User: A phenylalanine on a strand, with helices and loops nearby, marks this site on the transcription antitermination factor NusG from Sphingomonas.

The target sequence is: MGRAVEADDWCILTTASVRTLALAASLRESGMRAWTPVRTERRKGRGKSRNEVVSFDVAITPTFVFVGAEHKAELIQAGYLPVSPYPAFRIMRHRGAIPVIADASLAPLRAAEDRFRRSLLKSTRQRVEAGTTWRMTKGAFAGMTGIVERGGDKDARVSFGSGFVVTIASYLFGTDVVQAGTEPDLGLAA

The starting 91-residue minibinder is: NKEEEKEYFEVILTLIEILLPVAEKLKSFIKKRLKKGISKLEGDEELKERLSKVKNRLVELLDESEEYSEEVIEKAKKYIKEMKKILKEDD

Folding the sequences together gives this model.
């Protein structure tokens, strides 16, 4: 009955798997509402860097890019140009028409994207460096600044002075605990 | 690893749910992605067998249907939900 409609509707583009992210980026650079779910993959480096972990983006739904339905006519016209400004793509058609998808139908893909992102944060928060300064954003210690005494794969010990030491899960750094600026002596004393 | 492959398979199932109402000619895509997704669940042959049985019923439904009516789509979504439930129970 009260579904989200038209202004938020989407069309589906298809392309080669390896072009998925580039197509979405190119469309967004031209000012279009364009999206494809993405996650970060980590791999060992190559050659001299094989002891390092390299991160790069990977499409969660390879071949599929979602674009605002309002861009339909422009994308059809791009197909008639002698040289397209975008990586090659096709507009998904069904029985000769271009189907339109409600924005709410994409919510589960957005949720999956969020889950991959959170899982990556939990798994790749290798350590918070000892000696770095962080500030609590909530709880009884909100506003207090602490120094990391010992980092770890899953958690870190943070000293807030006066004998207060708290073990904080590594994946909370960046949200519930924020690093004090980029300045080494921010000393906000504040 | 196994948890990441299960998460990817759930995304494949979700994508198929989204595409079913708008693309009747995606049977080959659905079959290929489901087969590949199940094959990547290494080290759990019982899980693979359970998922394959439901996948085969889904594919048979889509093969036997001339058009993807609302009834066919809802039945197909029921099979997809069953596969998602099987994945969750294995956790």
């Amino acid at each position: 009955m009260g579904r989200a409609v038209e202004a938020d509707d989407w069309c589906i583009l298809t392309t080669a798997s390896v072009r998925t992210l580039a197509l979405a980026a190119s469309l967004r650079e031209s000012g279009m509402r364009a999206w494809t779910p993405v996650r970060t993959e980590r791999r060992k480096g190559r050659g001299k860097s094989r002891n390092e972990v390299v991160s790069f983006d990977v499409a969660i739904t390879p071949t599929f890019v979602f674009v605002g339905a309002e861009h339909k006519a422009e994308l059809i016209q791009a197909g008639y140009l002698p040289v397209s400004p975008y990586p090659a793509f096709r507009i998904m058609r069904h029985r000769g028409a271009i189907p339109v998808i409600a924005d709410a139908s994409l919510a589960p893909l957005r949720a999956a994207e969020d889950r991959f992102r959170r899982s990556l944060l939990k798994s790749t928060r290798q350590r918070v460096e000892a000696g770095t300064t962080w500030r609590m954003t909530k709880g009884a210690f909100a506003g207090m600044t602490g120094i990391v005494e010992r980092g770890g794969d899953k958690d870190a010990r943070v000293s807030f002075g006066s004998g207060f030491v708290v073990t904080i899960a590594s994946y909370l750094f960046g949200t519930d605990v924020v690093q004090a600026g980029t300045e080494p002596d921010l000393g906000l004393a504040a | 690893n196994k948890e990441e492959e299960k998460e990817y398979f759930e995304v494949i199932l979700t994508l198929i749910e989204i595409l079913l109402p708008v693309a009747e000619k995606l049977k080959s895509f659905i079959k290929k992605r489901l087969k590949k997704g199940i094959s990547k669940l290494e080290g759990d042959e019982e899980l693979k067998e359970r998922l394959s049985k439901v996948k085969n019923r889904l594919v048979e439904l889509l093969d036997e249907s001339e058009e993807y009516s609302e009834e066919v789509i809802e039945k197909a979504k029921k099979y997809i939900k069953e596969m998602k439930k099987i994945l969750k129970e294995d956790d």

How should I read the comparisons?

Advisor: All structures and binding effects here come from computation, not measurement. Each step is compared with the parent, the best design so far.

User: Binder L15, in helix 1, rests against target T61 and F64. Would L15A bind better or worse?

Advisor: Better, by prediction, so it joins the parent. A15 touches target L109, and binder E5 gains a salt bridge to target R39, though binder E24 loses its bridge to R95. The smaller side chain may let the helix settle differently.

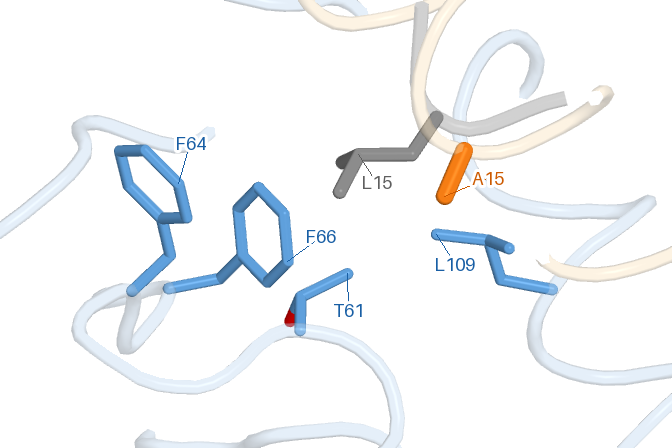
L15A, with the old side chain gray, the new one orange, and target T61, F64, F66 and L109 blue. Throughout, dashed lines are the polar contacts of just the one model drawn; the description keeps to bonds found in a majority of the models.

User: Binder Y8 in helix 1 touches target R39, I60 and F116, and loop residue A23 touches target M92. Would I regret ordering Y8A+A23L?

Advisor: Probably; predicted binding gets far worse. A8 loses I60, and L23 has no steady partner. Removing the ring plausibly leaves a gap, though both changes may contribute.

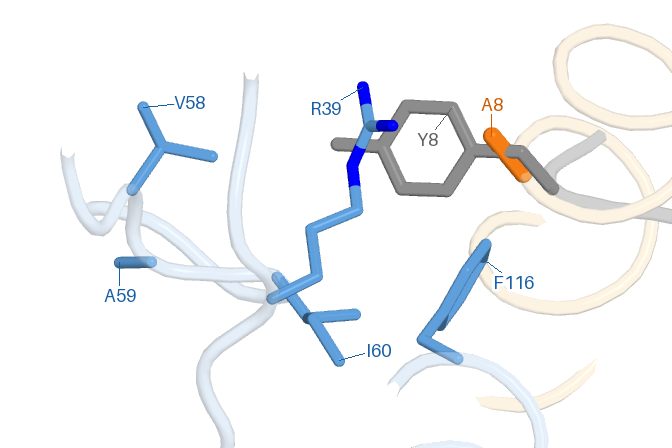
Y8A beside target R39, I60 and F116.

User: Binder loop residue V22 meets target P99 and I101. Does V22Y improve or worsen binding?

Advisor: Neither; it looks neutral in the model, so valine stays. Tyrosine also reaches target I12, M92 and H94, but binder A23 and E24 lose contacts, perhaps cancelling the gain.

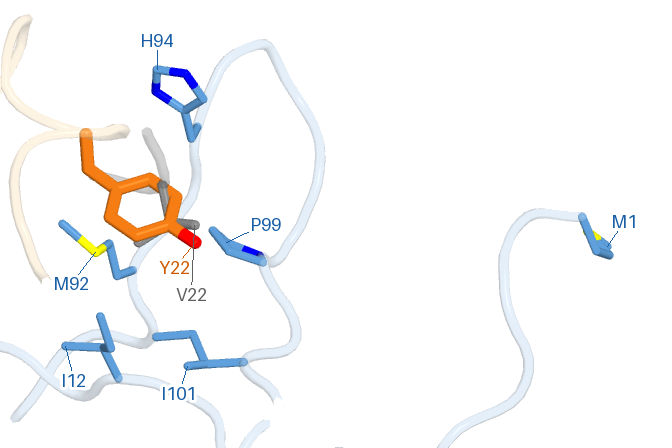
V22Y among target I12, M92, H94, P99 and I101.

User: Binder loop residue L26 lies against target F64. How does L26F alter recognition?

Advisor: Predicted recognition is unchanged, and the parent stands. The ring adds target T14 and M92, while binder A23 loses M92 and V22 loses target I101, suggesting an even trade.

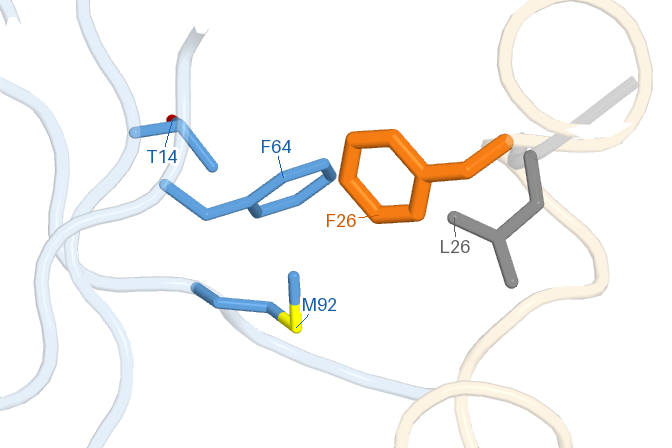
L26F beside target T14, F64 and M92.

User: In helix 1, binder E4 grazes target R39, which Y8 contacts along with I60 and F116. What happens to affinity with E4F+Y8D?

Advisor: Predicted affinity falls sharply. F4 hardly reaches R39, D8 keeps only F116, and binder E5 loses its salt bridge. Lost tyrosine packing is a likely cause, but it isn't isolated here.

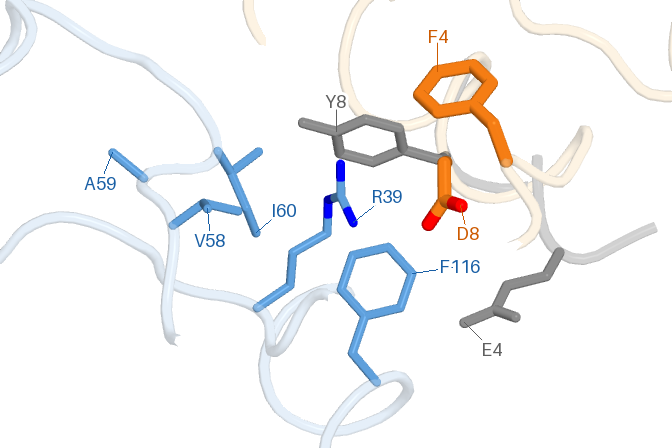
E4F+Y8D near target R39, I60 and F116.

User: Would A23L alone, replacing the alanine against target M92, bind better or worse than the parent?

Advisor: Worse, the model says. L23 meets target F64 instead, and binder V22 loses target I101. The extra bulk may displace the loop.

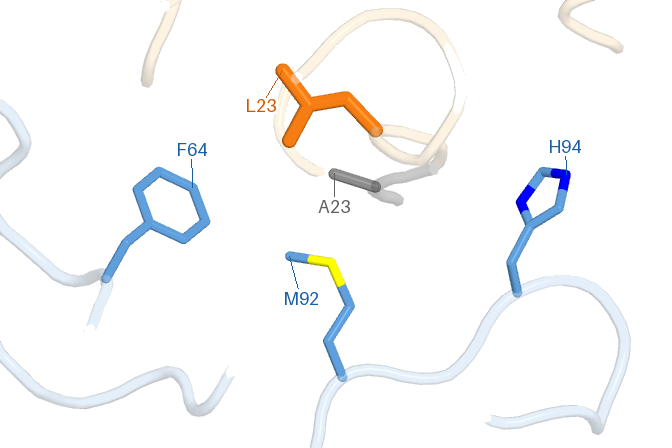
A23L near target F64, M92 and H94.

User: Binder E7 in helix 1 forms a salt bridge with target R115 and, like Y8, touches target F116. Is E7S+Y8R an order I'd regret?

Advisor: Probably; computed binding is much weaker. Serine loses the bridge, while R8 loses target I60 and brings positive charge close to target R39. Lost attraction and added repulsion could both matter.

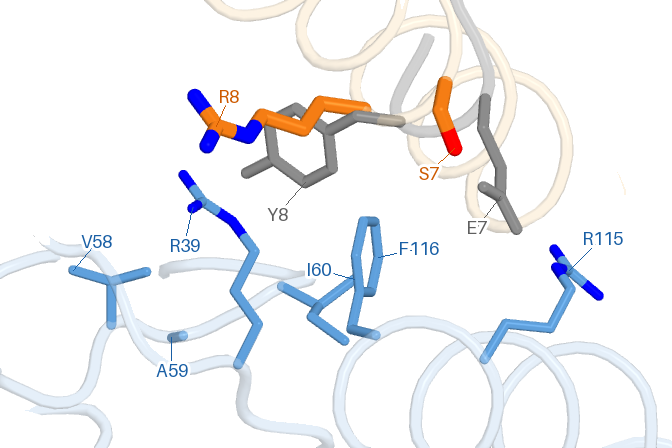
E7S+Y8R beside target R39, I60, R115 and F116.

User: Binder V11 in helix 1 contacts target I60, A112 and F116, while binder L47 in helix 3 has no steady target partner. Does V11A+L47I help or hurt?

Advisor: Neither; the prediction is neutral, and the pair is set aside. A11 only brushes target I60, L109 and A112, and I47 stays off the interface. The valine's packing seems dispensable.

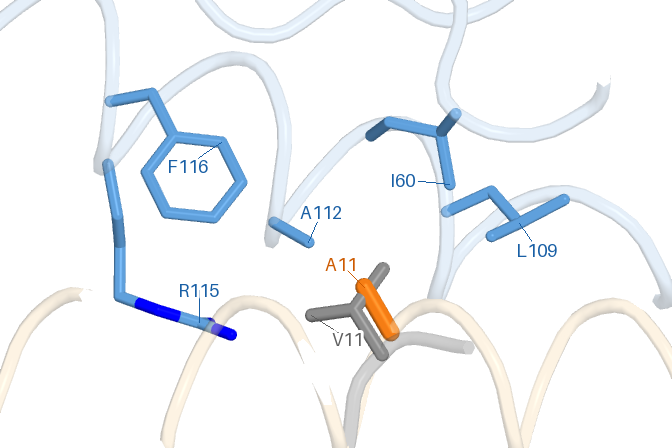
V11A near target I60, L109, A112 and F116.

User: Binder loop residue E67 just reaches target R95. How does E67D affect recognition?

Advisor: Modelled recognition stays the same, so E67 remains. The shorter aspartate makes no lasting contact, suggesting that this one contributes little.

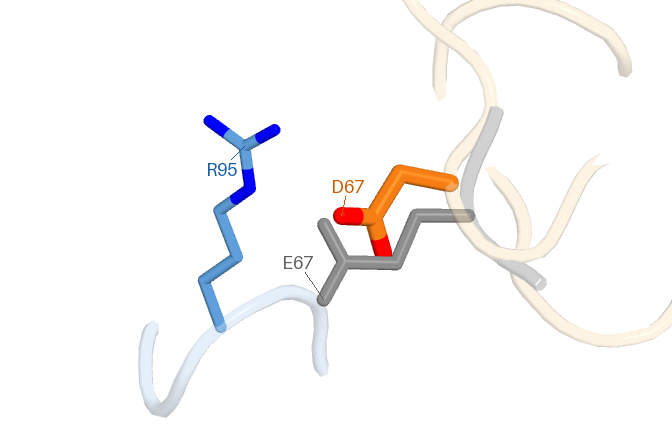
E67D with target R95.

User: Binder loop residue P21 skims target H94, and binder F29 in helix 2 sits against target T61 and F64. What does P21V+F29L do to affinity?

Advisor: Expected affinity drops steeply, and the binder can't be placed reliably, leaving no contacts to interpret. Losing either proline's rigidity or the ring's broad surface could be responsible.

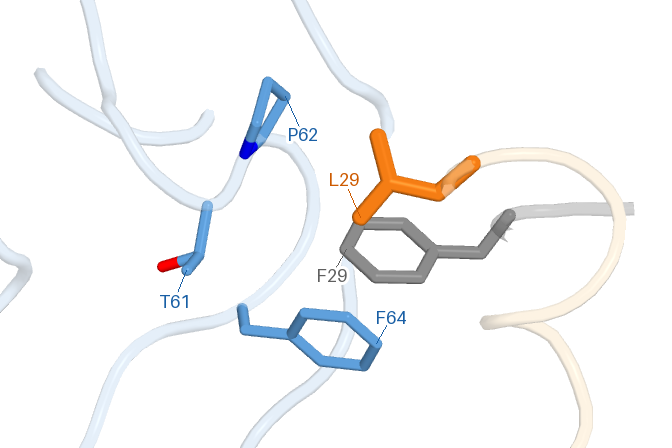
F29L with target T61, P62 and F64.

User: Would F29Q, replacing that same ring against T61 and F64, bind better or worse?

Advisor: Far worse, by prediction. Glutamine hydrogen-bonds to target T63 but gives up the ring's packing, and binder E7 loses its salt bridge. A polar contact apparently can't substitute for covering this hydrophobic patch.

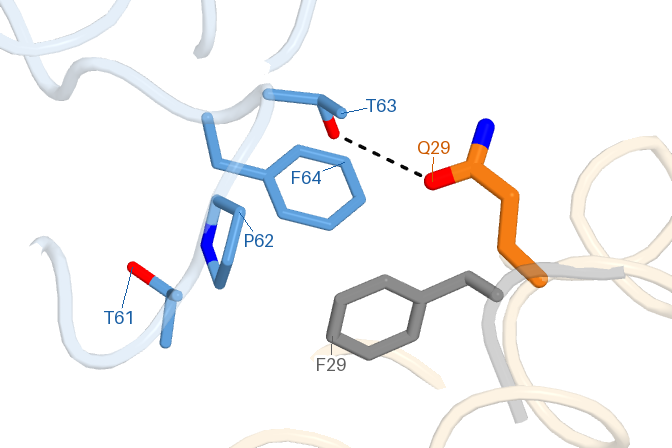
F29Q beside target T61, P62, T63 and F64.

User: Binder E4 lightly touches target R39, and binder A23 meets target M92. Would I regret ordering E4P+A23L?

Advisor: No, predicted binding improves, and both changes enter the parent. P4 lies against target S119 and L120, and L23 against target F64 and M92. Since A23L alone is unfavorable, proline probably drives the gain. Its compact nonpolar ring is often tolerated near the start of a helix.

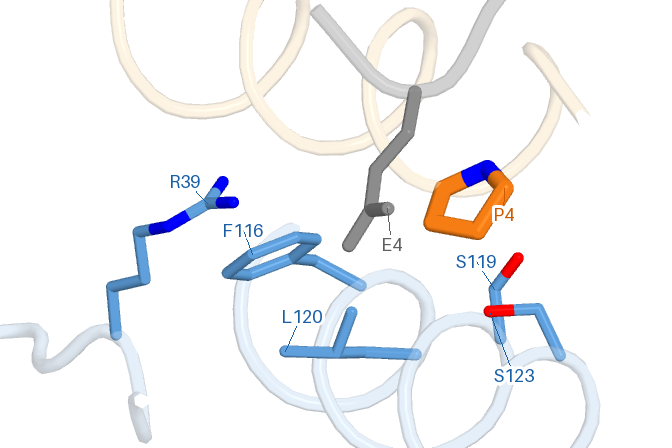
E4P near target R39, S119, L120 and S123.

User: Binder Y8 still contacts target R39, I60 and F116. Does Y8M improve or worsen binding?

Advisor: It worsens computed binding greatly. Methionine keeps those partners, but binder P4 loses target S119 and L120, and binder T14 loses target L109. The rigid ring may position the whole helix, which fits the other replacements here.

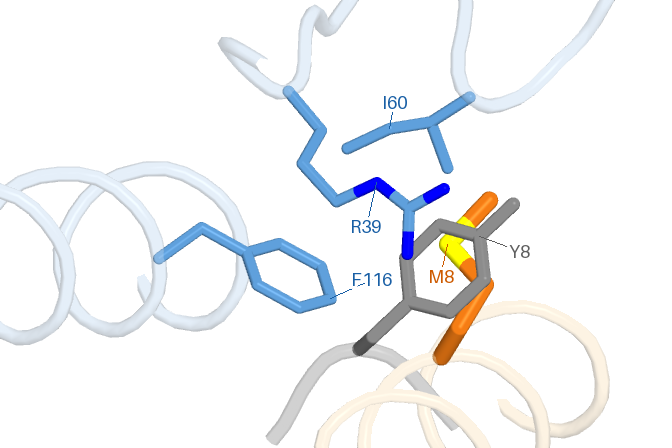
Y8M beside target R39, I60 and F116.

User: Binder L19 in helix 1 nestles against target F64 and F66. How does L19E alter recognition?

Advisor: Predicted recognition becomes far worse, with no dependable bound arrangement. Burying a charge against two phenylalanines is probably too costly.

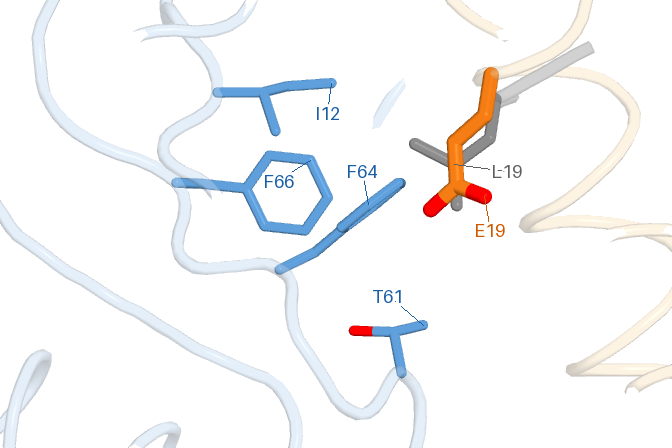
L19E with target I12, T61, F64 and F66.

User: Binder E7 pairs with target R115 and touches F116, while binder T14, also in helix 1, meets target P108 and L109. What happens to affinity with E7D+T14L?

Advisor: Modelled affinity falls a long way. D7 keeps both partners, but L14 loses L109, and binder P4 and I18 lose contacts too. A shorter acid or a bulkier leucine might shift the helix; their effects aren't separated.

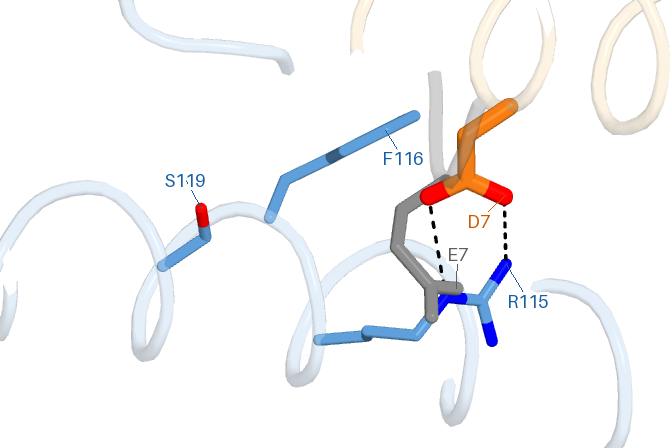
E7D beside target R115, F116 and S119.

User: Binder V22 now rests only on target P99. Would V22Y bind better or worse than this parent?

Advisor: Neither; the prediction is about the same, so valine stays. Tyrosine adds target I101, and binder P21 gains a backbone hydrogen bond to target H94. The contacts don't explain the lack of benefit.

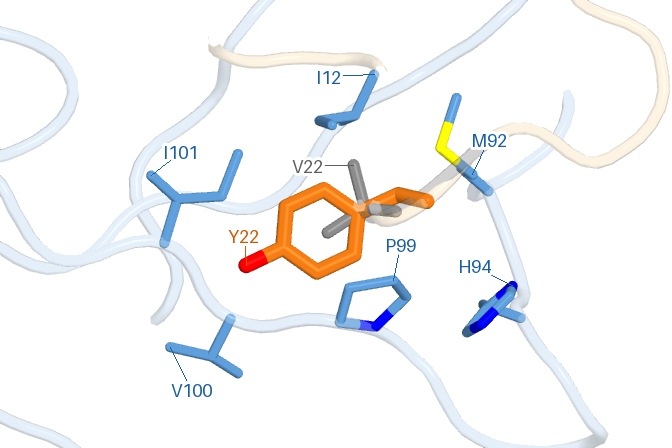
V22Y among target M92, H94, P99 and I101.

User: Binder L26 now only grazes target F64. Is L26F something I'd regret ordering?

Advisor: No, it improves predicted binding and is kept. F26 contacts target T14, F64 and M92. Binder L19 gains target I12, and binder P21 hydrogen-bonds to target H94, though binder L23 loses M92. The ring may now fill space that leucine leaves open, whereas in the earlier parent leucine already sits against F64.

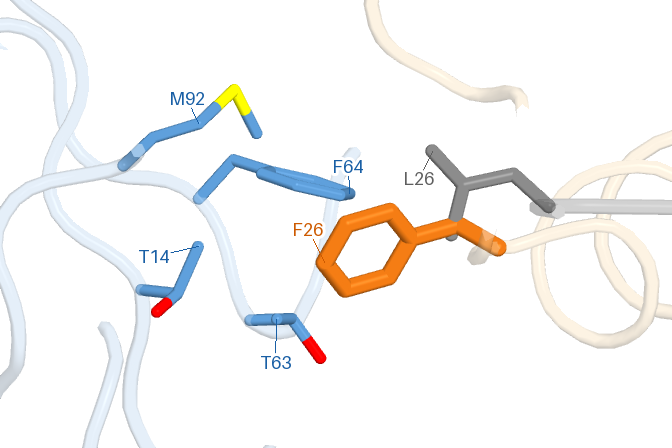
L26F with target T14, T63, F64 and M92.

User: Which design comes out best overall?

Advisor: The one carrying E4P+L15A+A23L+L26F. It is predicted to bind far better than the start, with a confidently modelled interface.

Its sequence is: NKEPEKEYFEVILTAIEILLPVLEKFKSFIKKRLKKGISKLEGDEELKERLSKVKNRLVELLDESEEYSEEVIEKAKKYIKEMKKILKEDD

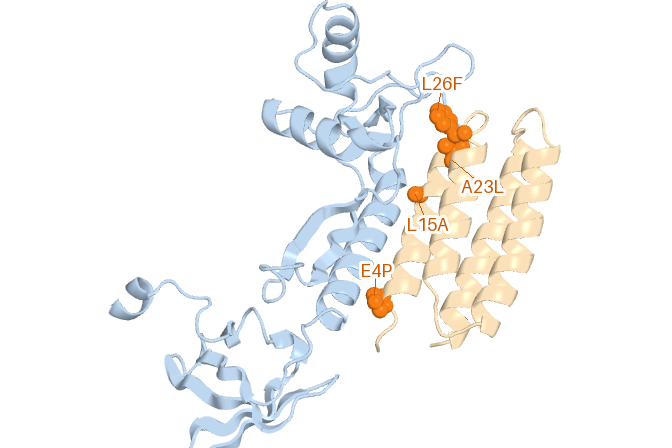
The final complex, with the target pale blue, the binder pale orange and the side chains of E4P+L15A+A23L+L26F as orange spheres.

User: What does this target want from a binder?

Advisor: The predictions favor hydrophobic cover over target F64, F66 and M92, supplied by binder leucine at 19 and phenylalanine at 29 and, once P4 and L23 are present, at 26. Along the target's helical face, they favor binder proline at 4, tyrosine at 8 and a small alanine at 15. Binder glutamates at 5 and 7 complement target R39 and R115.

They disfavor replacing binder Y8, putting glutamate at 19 or glutamine at 29, and introducing A23L alone. Binder E7, T14 and P21 are safest kept, though that evidence comes only from paired changes. The changes tried at binder 11, 22, 47 and 67 make little predicted difference, even where a larger side chain reaches more of the target.